# Antibody Fv designs against an Ssb-like OB fold protein

The target is the single-stranded DNA binding protein Ssb-like OB fold domain-containing protein from Candidatus Pacearchaeota, or possibly one domain of it.

Target sequence: MKVAELKAGEGKVDVVVTIKSKEEPRSMIKFGKELVLCNAVAEDDSGEIKLTLWNADATRVSKGDKVHITNGYVSEFQGERQLTAGKFGKIEVLEEAEE

Starting Fv, numbered sequentially along each chain: VH: QVQLVQSGAEVKKPGSSVKVSCKASGGSISDFGVGWVRQAPGQGLEWVGSVDLEIEITNYARKFQGRVTITADKSSNIAYMELTSLRFEDTAVYYCARDEDYYDSSTKKKYYLPGAVWGQGTTVTVSS VL: QSALTQPPSASGSPGQSVTISCTGTYNDDEELGDVSWYQQHAGKVPKLMIFEDSKRPSGVPDRFSGSKSGNTASLTVSGLQAEDEADYYCSSDSGALGVYVFGGGTKLTVL

Modelled complex:
Amino acid sequence: MKVAELKAGEGKVDVVVTIKSKEEPRSMIKFGKELVLCNAVAEDDSGEIKLTLWNADATRVSKGDKVHITNGYVSEFQGERQLTAGKFGKIEVLEEAEE
Amino acid sequence: QVQLVQSGAEVKKPGSSVKVSCKASGGSISDFGVGWVRQAPGQGLEWVGSVDLEIEITNYARKFQGRVTITADKSSNIAYMELTSLRFEDTAVYYCARDEDYYDSSTKKKYYLPGAVWGQGTTVTVSS
Amino acid sequence: QSALTQPPSASGSPGQSVTISCTGTYNDDEELGDVSWYQQHAGKVPKLMIFEDSKRPSGVPDRFSGSKSGNTASLTVSGLQAEDEADYYCSSDSGALGVYVFGGGTKLTVL
């Protein structure tokens, strides 16, 4: 799948993307537990998409990494698509960013 | 005590749009997720979608994707659900529901209550 | 495809116990998420009865209990009373944060 093909509400997303940018992770209390949230931008040769990183993914994924997202989900906010691994998805780092 | 008051009943023609409002009082619309659930006559509950301004997420059920827009305005304390290209099967009562937290002093833990507070419902009738 | 399967009806006599099941039909490697149960009397708005599989909000009688094992959640209503006659819905998160699904509902009749 390519980033340009993704539509909000789509599940079982399987894409390989590069992390173009990443904001600082932030912590909050929500759903009765501590969550770590990190907003990022992911890209491939077809385009860009906002990527929401949760918990361990928020700290172990870095700008420039090439990652494989399996069983991901596309949500949105204020009309802008956002990708996440979701409850059932995984993010695997395929290639770490160069120094 | 949080209360949700929804806009009044609507009668719409097929192909038109409806926008239902849900005003919160006694608490903020932005602190917890707000969901929309509908119920067609004689049928069960069906999740339409939700918005959470704090974590900046909006989600829609797949069957409504492309026809529904769910928003919330922190300053007015109102959430909205707009459904377009209305069909006869969209005839239903549309509820907004808000999550809450609950502190249990015996366990000293805070719990998240999905759909703790419900609006009164808004009847949308799609008729030619 | 995410779906929750409930029996369409259940019944019991006053004072008895009735259990309503809720079974997930999610992907093989996925567990049923946190389950909530809602009660809806005819013509009324739904009311949250159980959250996090087994916990009761303040004001819900302890004769309502929930449990979950594997991909099946259960709501048990003990000491059945006439006012327990209502529709009951399970709900679980599905796929991503803030994505939910409802079961088809179970009409509980008190005989």

All structures and outcomes described here are computational predictions, and none has been measured.

## The heavy-chain loops

Round 1 makes heavy E56V in CDR-H2, and the design ranks worse than its parent, the best design so far. Valine keeps both the packing of Glu56 against target Phe77 and its backbone hydrogen bond to target Gln82, so the contacts do not explain the decline. The site may prefer a longer or charged side chain. Glutamate stays.

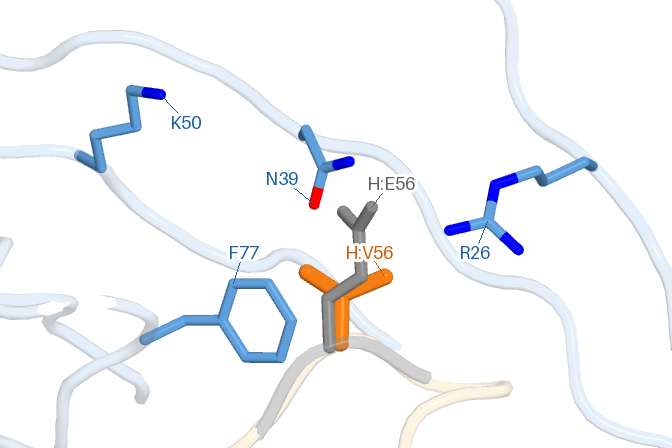
Heavy E56V near target Arg26, Asn39, Lys50 and Phe77, with the old side chain gray, the new one orange and target residues blue. The close-ups each come from a single predicted structure, whose polar contacts are dashed; the text follows the consensus of the predictions, so the two can differ.

In round 2, heavy K110G in CDR-H3 ranks better. Lys110 only grazes target Ile29 and Gly32, and glycine grazes Gly32 alone. The larger change is nearby, where heavy Asp101 now lies against target Lys30 and Phe31 and hydrogen-bonds to the Phe31 backbone. Heavy Asp31 and Glu54 each give up a contact with Lys30, and heavy Ile57 leaves target Trp54. Glycine probably lets the loop settle differently, and this design becomes the parent.

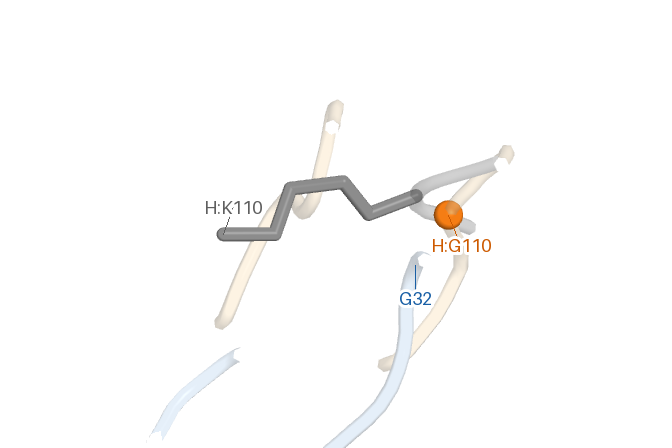
Heavy K110G beside target Gly32, with the old binder superposed on the new pose.

## Around target Lys30 and Phe31

Round 3 combines heavy D52V in CDR-H2 with light D28R in CDR-L1, and the pair ranks worse. Valine cannot keep the salt bridge from Asp52 to target Lys30, and arginine only brushes target Lys12, against which Asp28 rests. Heavy Asp99 and Asp101 form salt bridges with Lys30 instead, while heavy Ile55 loses its packing there. Each edit removes an acid beside a lysine, so either could be responsible. Neither is kept.

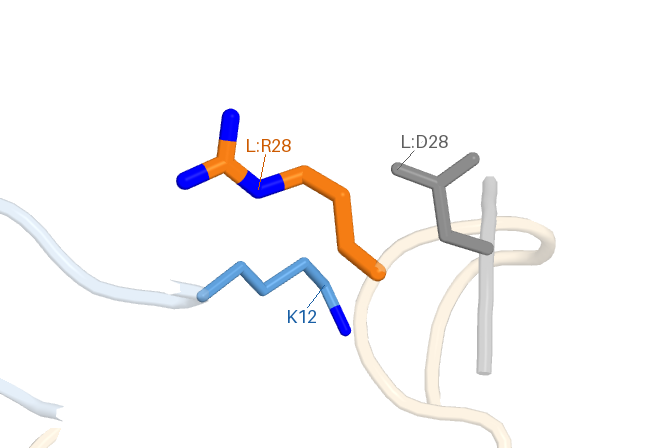
Light D28R beside target Lys12.

Heavy D101G and light L97I, made together in round 4, rank better. Glycine in CDR-H3 gives up the packing of Asp101 against target Lys30 and Phe31 and its hydrogen bonds to the backbone of Phe31 and Gly32. In CDR-L3, isoleucine covers target Phe31 and Trp54 as leucine does. Elsewhere, heavy Asn59 and Gln65 gain hydrogen bonds to target Ser75 and Glu76, and light Asn27 reaches target Lys12. A freer loop or a closer hydrophobic fit could account for the gain, but the edits are not tested apart. Both pass into the new parent.

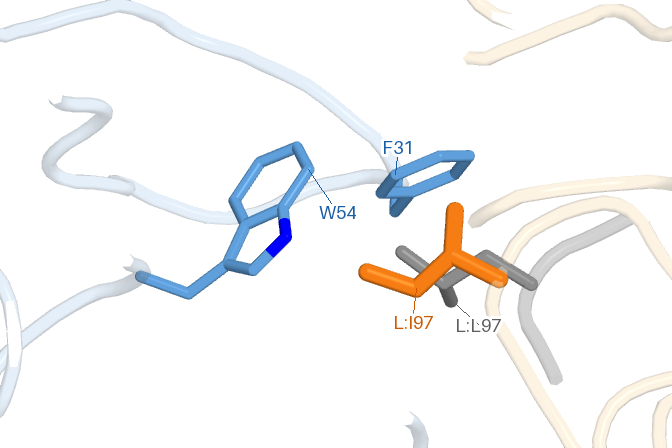
Light L97I against target Phe31 and Trp54.

Round 5 introduces heavy Y112I in CDR-H3 and light D34Y in CDR-L1, and the result ranks far worse. Tyr112 lies against target Phe31, whereas isoleucine finds no lasting contact. Heavy Ile55 also loses Phe31, and heavy Tyr103 loses target Ile29 and Gly32. Light position 34 has no stable contact with either side chain. The missing aromatic ring is the likelier cause, although the light edit cannot be excluded, and both are dropped.

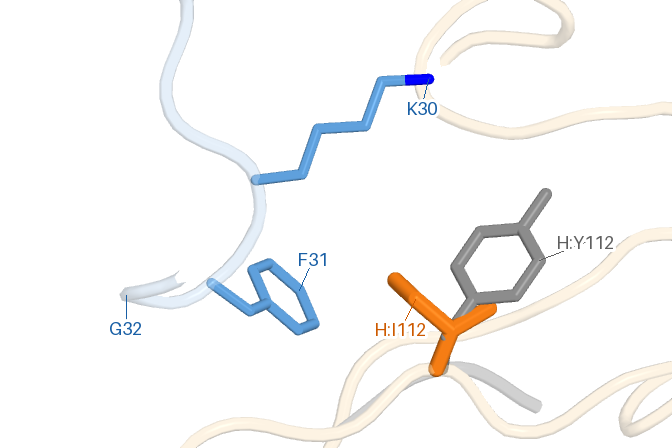
Heavy Y112I near target Lys30, Phe31 and Gly32.

## The CDR-L1 edge

With light D28E, round 6 ranks about level with the parent. Asp28 forms a salt bridge to target Lys12 in this parent, and the longer glutamate holds no consistent contact. The bridge therefore seems to contribute little, as is common for exposed ion pairs. Aspartate is retained.

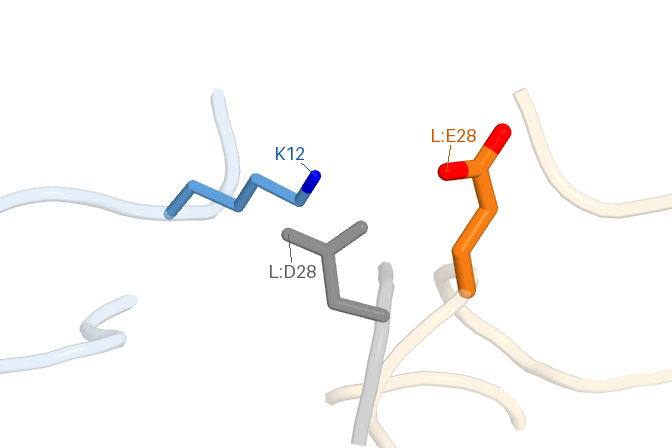
Light D28E near target Lys12.

Round 7 pairs light Y26W in CDR-L1 with light S94L in CDR-L3, leaving the ranking essentially unchanged. Tryptophan loses the packing of Tyr26 against target Phe88, which leucine skims from a position that previously had no firm contact. Light Asp34 gains a salt bridge to target Lys87, while light Glu30 loses target Asn71 and Phe88, and light Asp93 its packing against Lys87. This edge appears able to trade contacts at little cost. The parent stands.

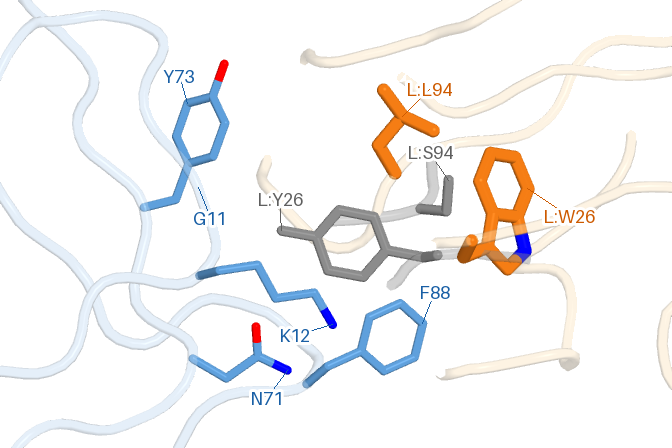
Light Y26W and S94L near target Gly11, Lys12, Asn71, Tyr73 and Phe88.

## CDR-H2 and target Trp54

In round 8, heavy I55R with light E31K ranks far worse. Ile55 sits among target Met28, Lys30, Phe31 and Trp54. Arginine keeps only the packing with Trp54 and brings a positive charge close to Lys30, whose salt bridge with heavy Asp52 disappears. Heavy Tyr103 also loses target Ile29 and Lys33. New contacts from heavy Phe32 to Lys30 and Phe31, and from heavy Glu56 to target Arg26, do not compensate. The CDR-L1 edit removes only a glancing contact with target Phe88, so repulsion and lost packing at heavy position 55 are the more plausible causes. Both edits are discarded.

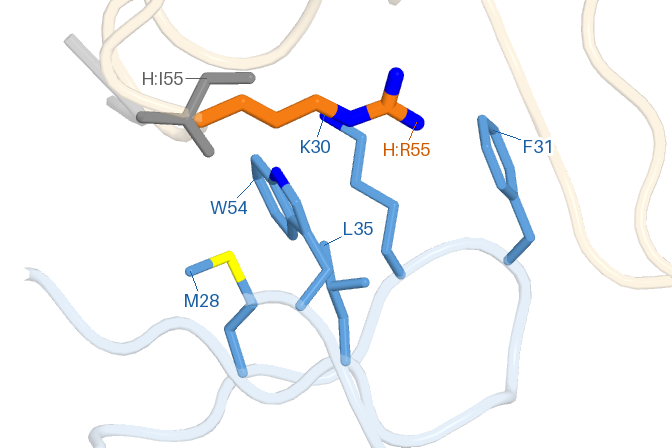
Heavy I55R among target Met28, Lys30, Phe31, Leu35 and Trp54.

Round 9 tests heavy I55T alone, and it ranks worse. Threonine is branched like isoleucine but smaller and polar, and it retains target Lys30 and Trp54 while losing Met28 and Phe31. Heavy Ile57 gains Trp54, but more distant contacts lapse, including the hydrogen bond from heavy Gln65 to target Glu76. Together with the arginine result, this suggests that the site needs nonpolar bulk. Ile55 remains.

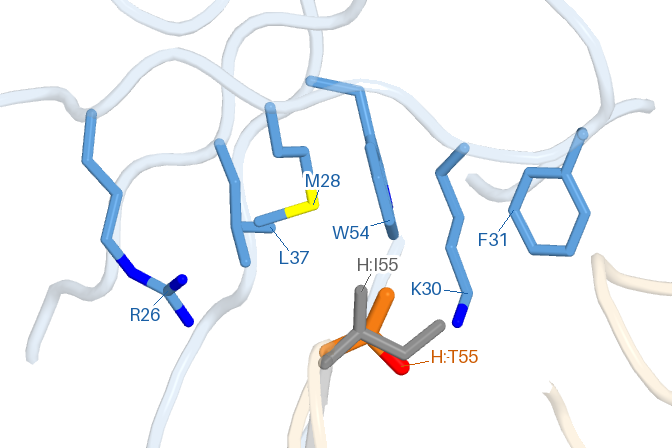
Heavy I55T among target Arg26, Met28, Lys30, Phe31, Leu37 and Trp54.

## CDR-H3 and CDR-L1

Heavy Y111F makes no appreciable difference to the ranking in round 10. Either CDR-H3 ring merely skirts target Gly32, so the hydroxyl appears dispensable. The edit is not adopted.

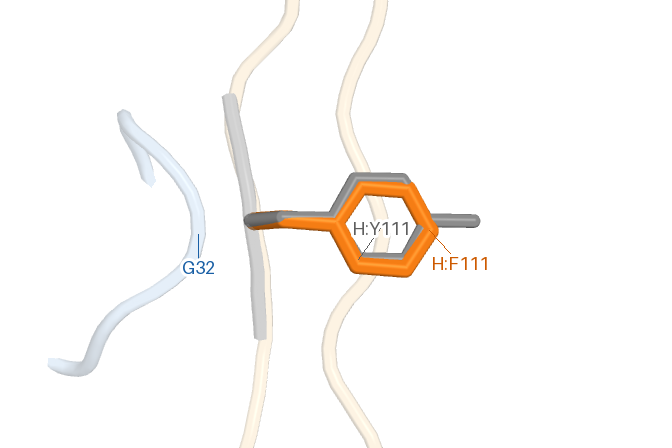
Heavy Y111F beside target Gly32.

Round 11 makes heavy G110I, which ranks far worse. Both residues have only marginal contact with target Gly32, yet heavy Tyr103 loses its packing against target Ile29, Gly32 and Lys33, while heavy Ile57 gains target Trp54. Since glycine outranks both lysine and isoleucine here, CDR-H3 probably needs the space or backbone freedom that it provides. Gly110 is kept.

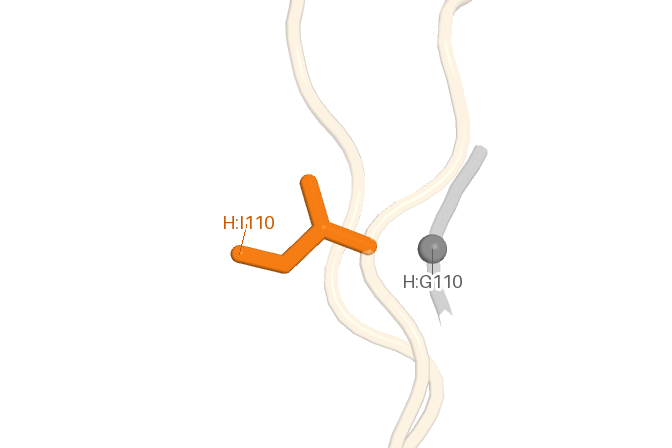
Heavy G110I, with the old binder superposed on the new pose and no target residue near enough to draw.

After light Y26I in round 12, the design ranks much as the parent does. The packing against target Phe88 dwindles to a slight touch, light Asn27 leaves target Lys12, and light Asp34 bridges to target Lys87. As with tryptophan, losing the tyrosine's contact seems to cost little. The parent is unchanged.

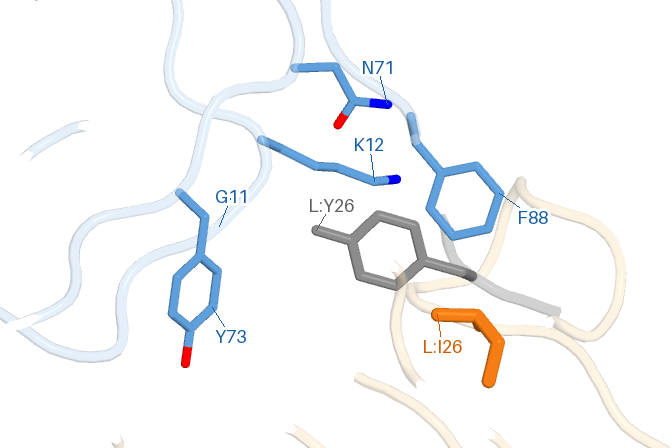
Light Y26I near target Gly11, Lys12, Asn71, Tyr73 and Phe88.

Round 13, light G33Y in CDR-L1, also ranks about the same. Glycine scarcely reaches target Phe88, whereas tyrosine lies against both Lys87 and Phe88. Light Glu30 loses its hydrogen bond to target Asn71, which may offset the added packing. Glycine stays.

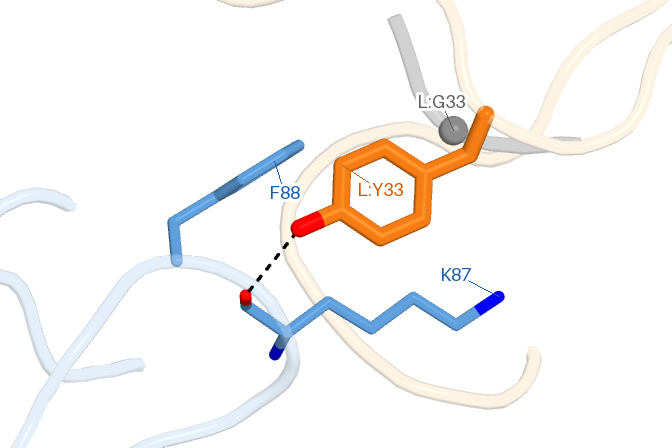
Light G33Y against target Lys87 and Phe88.

In round 14, heavy K109E in CDR-H3 ranks neither better nor worse. Lysine and glutamate both just brush target Gly32, and the only new contact is the salt bridge from light Asp34 to target Lys87. Charge seems unimportant at a position so loosely engaged, and the edit is set aside.

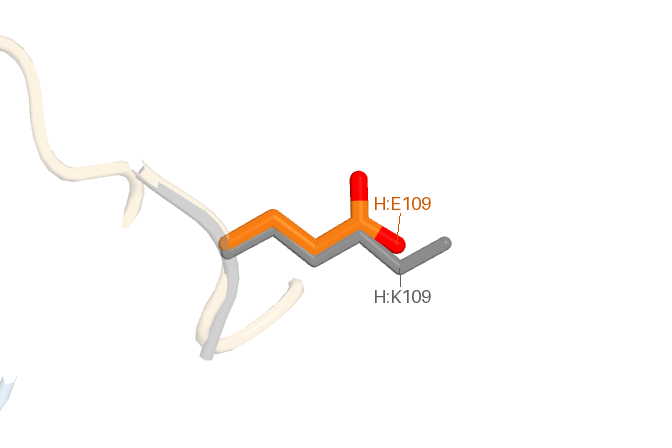
Heavy K109E, with no target residue near enough to draw.

Heavy Y103R, in round 15, ranks worse. Tyr103 extends from CDR-H3 across target Ile29, Gly32, Lys33 and Glu34 and hydrogen-bonds to Glu34. Arginine might be expected to pair with that glutamate, but it only grazes Ile29 and Gly32, and a new contact between heavy Ile57 and target Trp54 does not make up the loss. A flat ring with a polar tip apparently suits this surface better than a flexible cation, so tyrosine is retained.

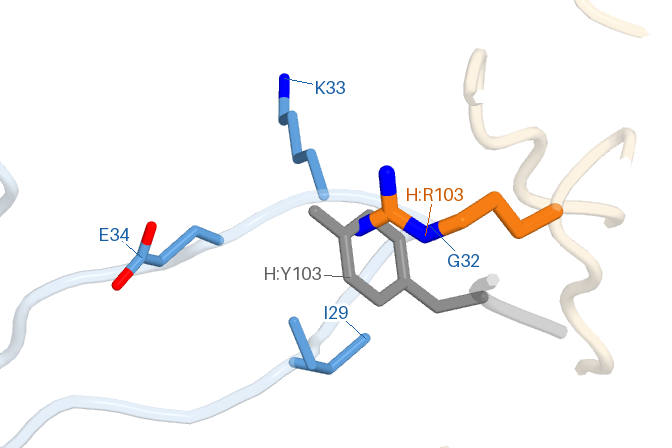
Heavy Y103R beside target Ile29, Gly32, Lys33 and Glu34.

## CDR-L3

Round 16 makes light G98Y, and the design ranks better. Gly98 has no persistent contact, while tyrosine adds its ring to the cluster around target Phe31. Heavy Ile57 gains target Trp54, light Asp34 bridges to target Lys87, and light Asp93 meets target Phe88. Light Glu30 loses Phe88, and light Gly95 its backbone hydrogen bond to Lys87. The Ile57 and Asp34 contacts also arise in designs that do not improve, so fuller burial of Phe31 is the likelier explanation. The edit is carried forward.

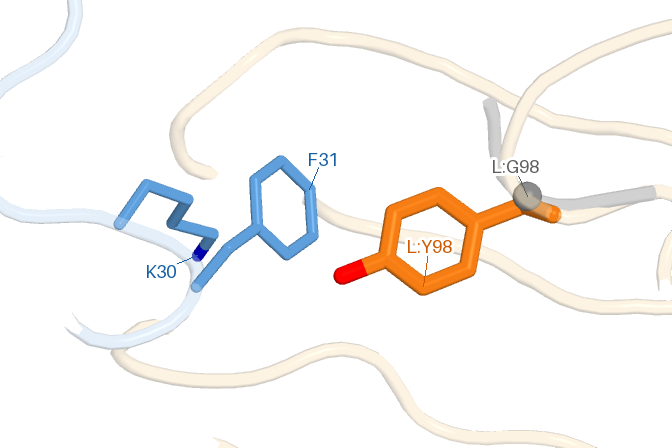
Light G98Y near target Lys30 and Phe31.

## What the target wants from a binder

The best design overall carries heavy D101G and K110G with light L97I and G98Y. It ranks far better than the start, and its interface is predicted with confidence.

Final Fv: VH: QVQLVQSGAEVKKPGSSVKVSCKASGGSISDFGVGWVRQAPGQGLEWVGSVDLEIEITNYARKFQGRVTITADKSSNIAYMELTSLRFEDTAVYYCARDEGYYDSSTKKGYYLPGAVWGQGTTVTVSS VL: QSALTQPPSASGSPGQSVTISCTGTYNDDEELGDVSWYQQHAGKVPKLMIFEDSKRPSGVPDRFSGSKSGNTASLTVSGLQAEDEADYYCSSDSGAIYVYVFGGGTKLTVL

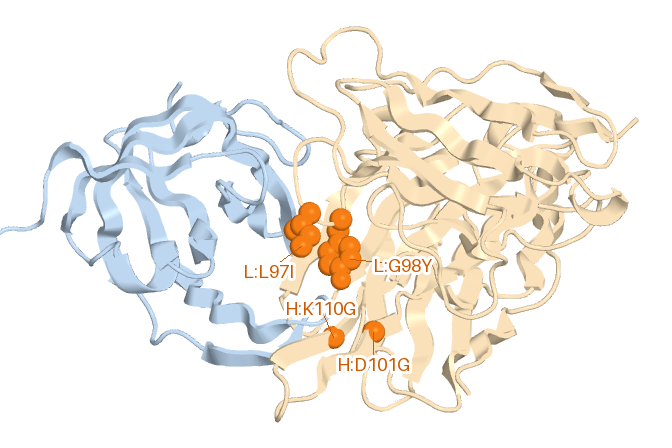
The whole final complex, with the target pale blue, the binder pale orange and side chains that differ from the start as orange spheres.

The predictions favor nonpolar and aromatic side chains around target Phe31 and Trp54. Heavy Ile55 and light Ile97 touch both, while heavy Tyr112 and light Tyr98 add rings against Phe31. Beside this cluster, target Lys30 pairs with the acids heavy Asp52 and Glu54. Heavy Glu56, preferred to valine, lies against target Phe77 and in the final model bridges to target Lys50.

In CDR-H3, the predictions favor tyrosine at heavy position 103, against target Ile29, Lys33 and Glu34, and glycine at 110, which seems to act through the shape of the loop. Heavy positions 109 and 111 tolerate the edits tried, as do light positions 26, 28 and 33, where changing contacts with target Lys12, Lys87 and Phe88 has little predicted effect.

The changes to avoid, on these predictions, are a polar or positive residue at heavy position 55, a bulky side chain at 110 and arginine at 103. Removing heavy Asp52 or Tyr112 also looks unfavorable, although each is tested only alongside another edit.